# A nanobody against a bacterial cupin

The site on this bacterial cupin posed a problem of mixed chemistry: greasy and aromatic side chains lay close to charged ones. A binder had to cover nonpolar surface without stranding polar groups away from water.

Target sequence: MSTVMKKSFDNPDEVRAPDKANVSVCDLGGIAAAKLVLQPGWSWETCVKPMVGGESCQAKHVGTVISGQMAAKHNDGTEQVFGPGDVYVIEPGHNGWVVGNEEVIAFEFNSTAAQTYAKTD

Starting nanobody (VHH): QVQLVETGGGLVQAGGSLRLSCAASGNSSFFKSTGWYRQAPGKQRELVAAISHRGRTKYADSVQGRFTISRDNAKNAVYLQMNSLTPEDTAVYFCNARIEPWLFNGDDKDYWGQGTQVTVSS

All structures and binding outcomes here were computed, and none was measured. Residues are numbered sequentially along each chain, not by an antibody scheme. Each round mutated the binder in its best form so far, called the reference.

## CDR3 and its neighbours

Round 1 tested L103Q, and the mutant was predicted to bind far less avidly than the reference. L103 had rested against target R16 and V23, whereas the glutamine variant could not be placed reliably. A polar amide probably suited this largely nonpolar spot poorly.

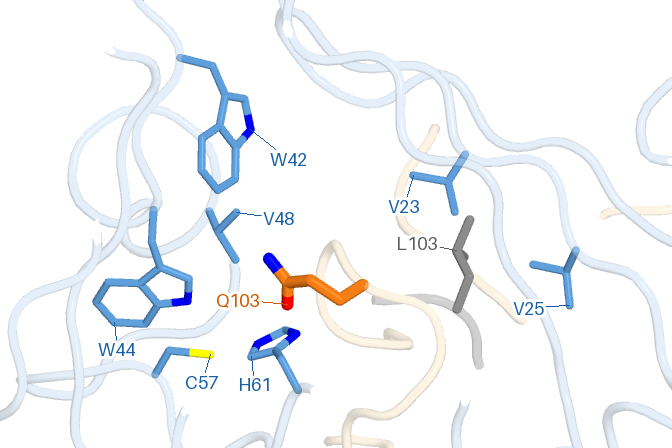
L103Q overlaid on the earlier pose near target V23, V25 and V48, with the old side chain gray, the new one orange and target residues blue. Throughout, dashed lines are the polar contacts of just the one model drawn; the text follows the consensus of the predictions, so the two can differ.

With R56G and E100L in round 2, the binder's modelled hold tightened, and the pair became the reference. Glycine gave up R56's contact with target D121, and leucine traded E100's salt bridge to target R16 for glancing contact. Meanwhile, binder F31 gained a backbone hydrogen bond to target R16, and W102 a hydrogen bond to target E108. The loops may have seated better, but neither mutation could be credited alone.

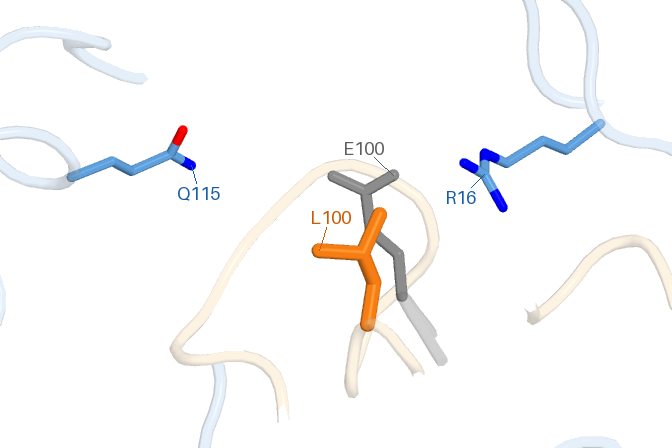
E100L beside target R16 and Q115.

Round 3 brought F104E, and predicted binding went down. The ring had covered target V25, A34 and E108; glutamate found no lasting partner, and the pose shifted. A carboxylate was presumably unwelcome on a greasy patch that already held an acid.

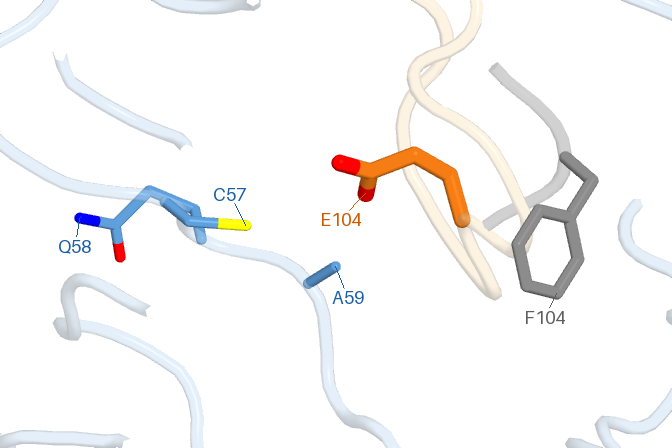
F104E near target C57, Q58 and A59, with the old binder overlaid on the new pose.

For round 4's R54L and L103F variant, predicted binding improved, and both were carried forward. Position 54 only grazed the target before and after. F103 kept leucine's contacts with target R16, P18 and V23, though not its backbone hydrogen bond, while binder F104 reached target A32 and N110. The larger ring may have filled the space better, although the pairing left that uncertain.

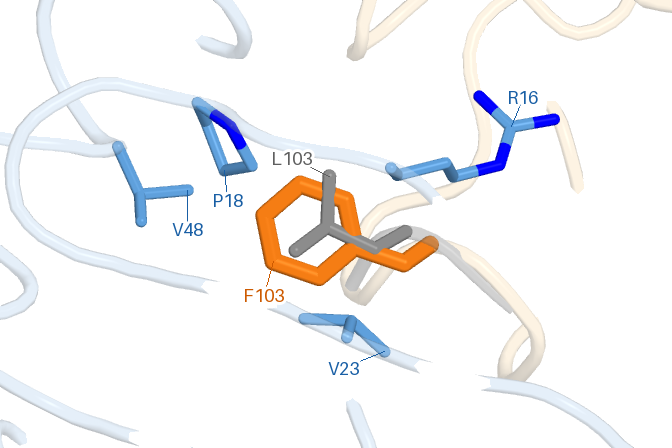
L103F among target R16, P18, V23 and V48.

## CDR1 and the flanks of the site

In round 5's S29E and D108Y variant, predicted recognition was far poorer, and no dependable pose emerged. S29 had nestled against target R16 and P18 and hydrogen-bonded to the A17 backbone; binder D108 had made no lasting contact. Glutamate may have been too large for serine's niche, but the tyrosine could also have been responsible.

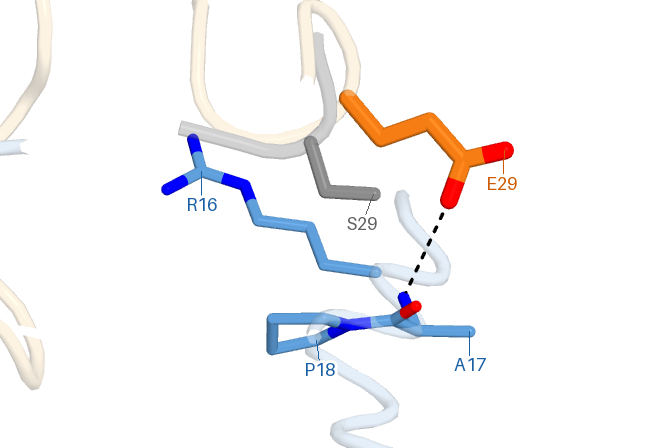
S29E beside target R16, A17 and P18.

After D108P in round 6, the computed affinity was higher, and this became the reference. Neither residue engaged the target steadily, and binder F104 lost its contact with target E108, so the contacts did not explain the gain. Proline may have stiffened CDR3, or removing a negative charge may have helped.

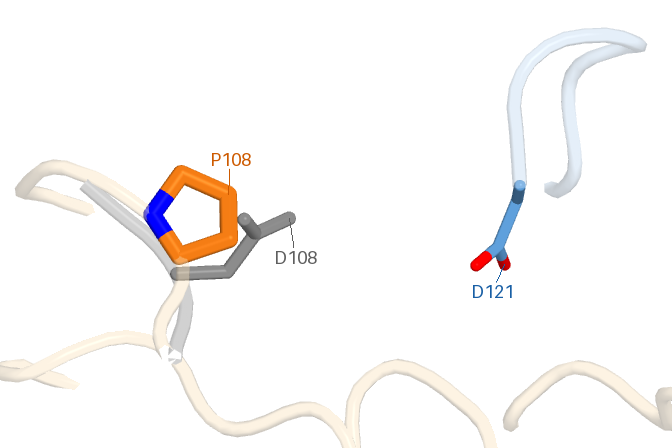
D108P with target D121.

Round 7's S33R mutant was expected to bind about as avidly as the reference. Serine had no regular partner, while arginine reached target D121 and hydrogen-bonded to the T120 backbone. Contacts with a chain end, which is often mobile, may be worth little. S33 stayed.

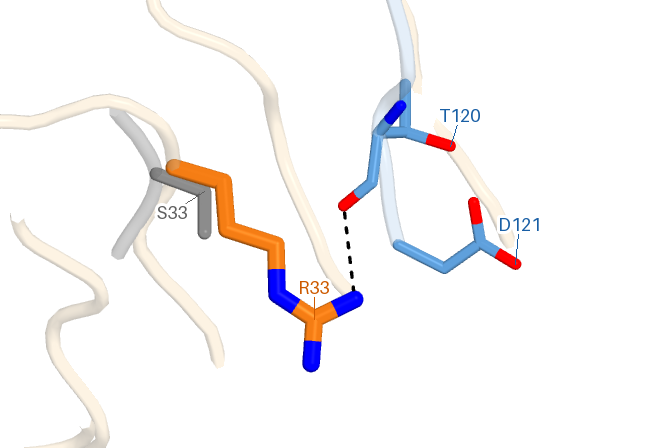
S33R beside target T120 and D121.

With F30L and S33A in round 8, the modelled hold loosened greatly, leaving no trustworthy pose. F30 had lain across target P18, V48 and M51, whereas S33 had been unengaged. Losing the broad ring seemed the likelier cause, though it was not tested alone.

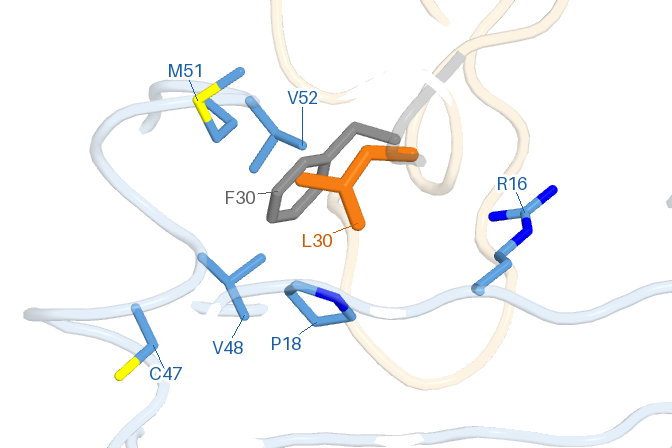
F30L among target P18, V48, M51 and V52.

## CDR2 and the charged edge

Round 9 paired K32N with H53Y, and predicted binding fell steeply. K32 had formed a salt bridge with target D121, and H53 had hydrogen-bonded to target E14 while leaning on R16. The variant had no credible placement, so lost charge and added bulk both remained possible causes.

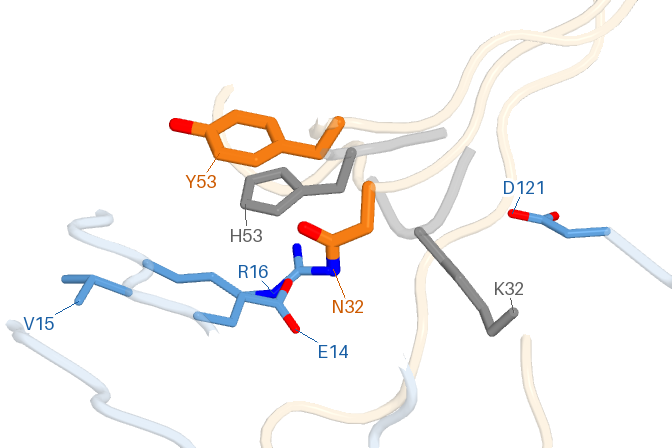
K32N and H53Y overlaid on the earlier pose near target E14, R16 and D121.

For L54R in round 10, predicted binding improved, and the starting arginine returned to the reference. Leucine had only brushed the target, but arginine now formed salt bridges with target E14 and D27. A positive charge plausibly suited this acidic edge, which also suggested that L103F had driven round 4's gain.

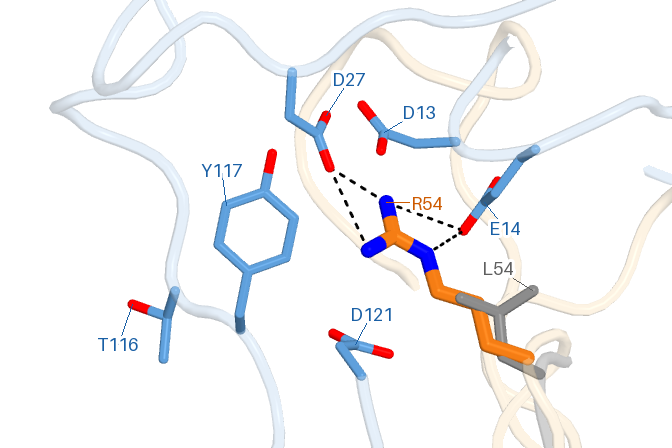
L54R near target D13, E14 and D27.

In round 11's K32R and R54K variant, modelled recognition was essentially intact. K32, in this reference touching target T116 and Y117, gave way to an arginine that paired with target E14 and D121 but approached the like-charged R16. K54 still touched target E14 without arginine's salt bridges. Gains and losses may have cancelled, and neither mutation was kept.

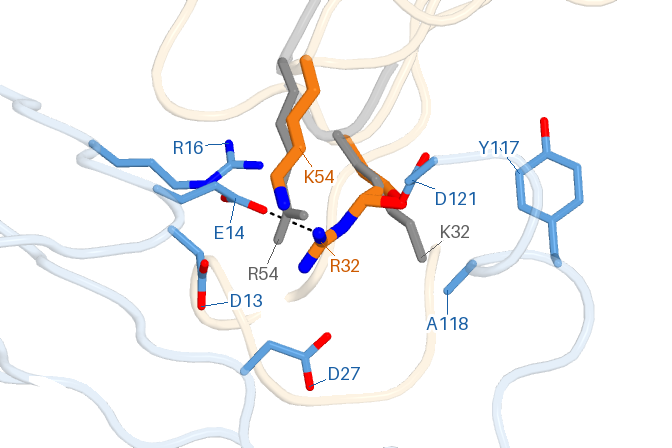
K32R and R54K near target E14, R16, D27 and D121.

After R54H and F103L in round 12, the computed affinity was much lower. Histidine exchanged the salt bridges for a hydrogen bond to the target D13 backbone. Leucine retained target P18 and V23 but lost R16 and V48. Reduced charge and reduced coverage could each have contributed.

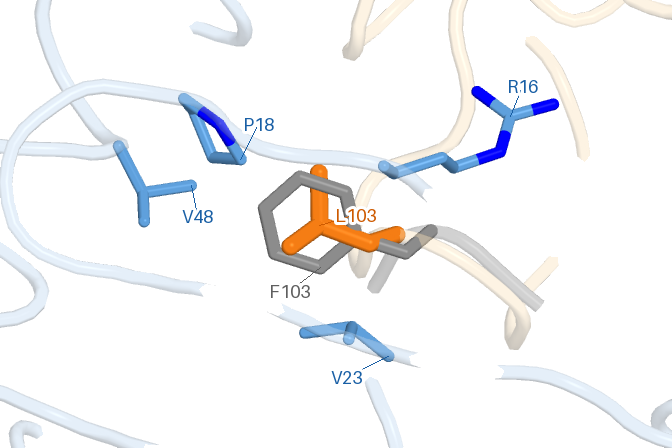
F103L among target R16, P18, V23 and V48.

Round 13's R54K and K58R mutant was predicted to bind much as the reference did, and was set aside. K54 again lacked the salt bridges, and R58 lost lysine's contact with target K119. Positive charge near the acidic edge may therefore have mattered more than exact pairing.

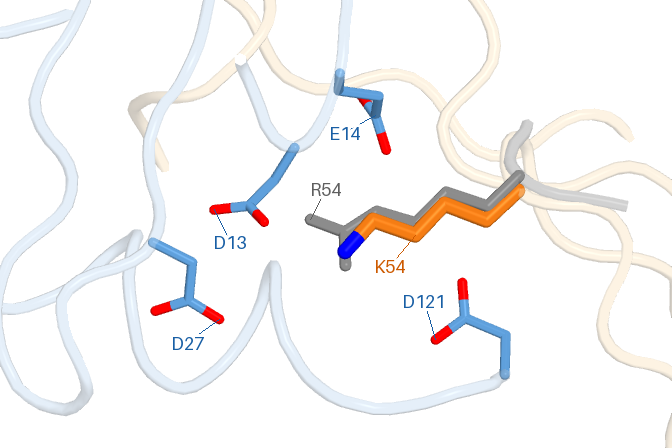
R54K near target D13, E14 and D27.

## Small polar residues in CDR3 and CDR2

With N105G in round 14, the predicted hold loosened sharply. Asparagine had hydrogen-bonded to target N110 and the K60 backbone, while glycine merely skimmed target A59. The pose moved, breaking the backbone hydrogen bond between binder V2 and target M51, and the salt bridge between binder R54 and target E14. The amide probably anchored CDR3, and glycine's flexibility may have compounded its loss.

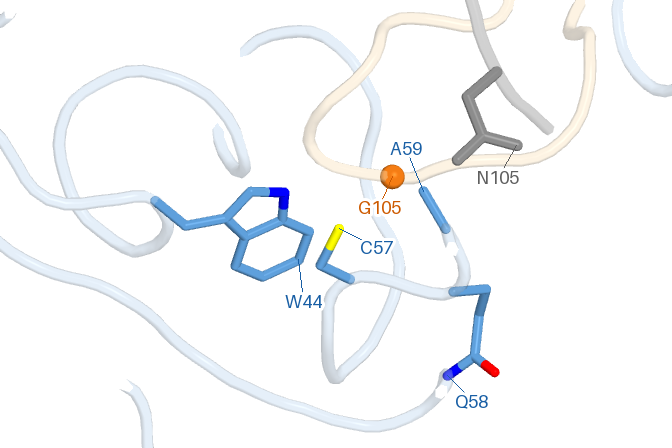
N105G near target W44, Q58 and A59, with the old binder overlaid on the new pose.

Round 15 tried S52T, and predicted binding stayed about level. Serine had scarcely reached target D121, and threonine made no persistent contact, so the extra methyl group apparently had little to act on. S52 remained.

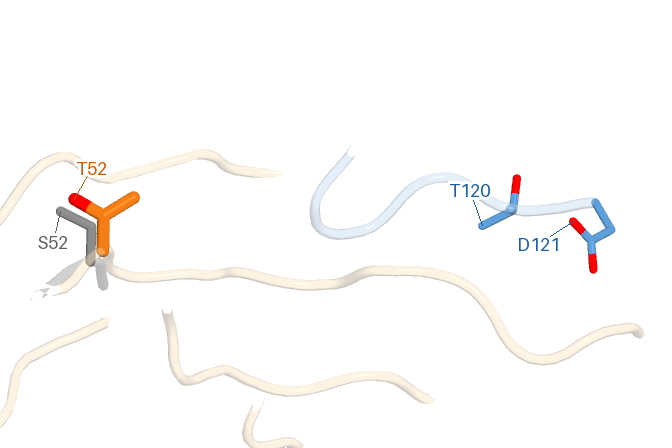
S52T near target T120 and D121.

For T57S in round 16, predicted binding persisted almost unchanged, and the reference stood. Neither side chain held the target, consistent with a position outside the working interface.

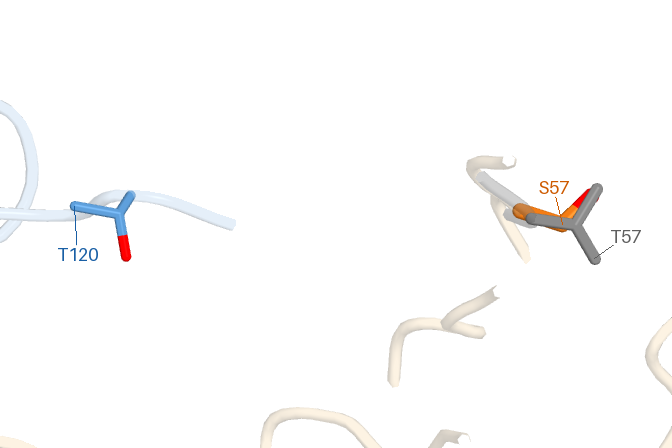
T57S with target T120.

## The whole interface

The best design came from round 10 and differed from the start by R56G, E100L, L103F and D108P. It was predicted to bind far better than the starting nanobody, with a confidently modelled interface.

Final sequence: QVQLVETGGGLVQAGGSLRLSCAASGNSSFFKSTGWYRQAPGKQRELVAAISHRGGTKYADSVQGRFTISRDNAKNAVYLQMNSLTPEDTAVYFCNARILPWFFNGDPKDYWGQGTQVTVSS

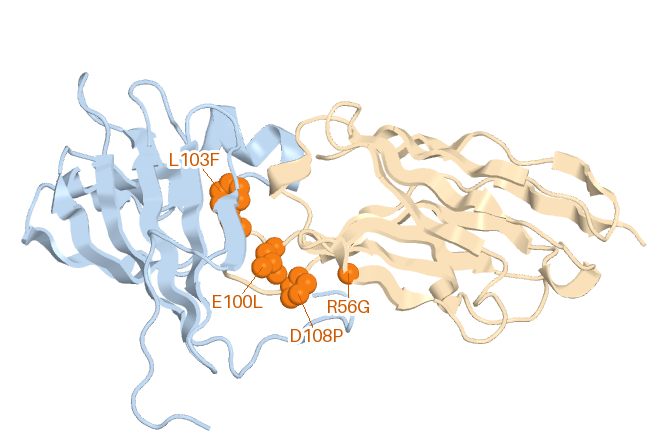
The final complex, with the target pale blue, the binder pale orange and side chains that differ from the start as orange spheres.

The predictions favored an aromatic core. Binder F103 covered target R16, P18, V23 and V48, F104 covered V25, A32 and A34, and F30 spanned P18, V48 and M51. Binder W102 lay against target L36, W42 and H61, though it was never varied.

Around that core, they favored an asparagine at binder position 105 to bond with target K60 and N110, and a positive side chain at 54 facing target E14 and D27. Proline helped at 108 without touching the target. G56 and L100 were supported only as a pair, and S29, F30, K32 and H53 looked worth keeping on the evidence of double mutants.

Extra contacts from position 33 and conservative swaps at 52 and 57 brought no predicted benefit. The clearest changes to avoid were glutamine at 103, glutamate at 104 and glycine at 105: the models favored nonpolar rings over the greasy patch, held in place by well-positioned hydrogen bonds.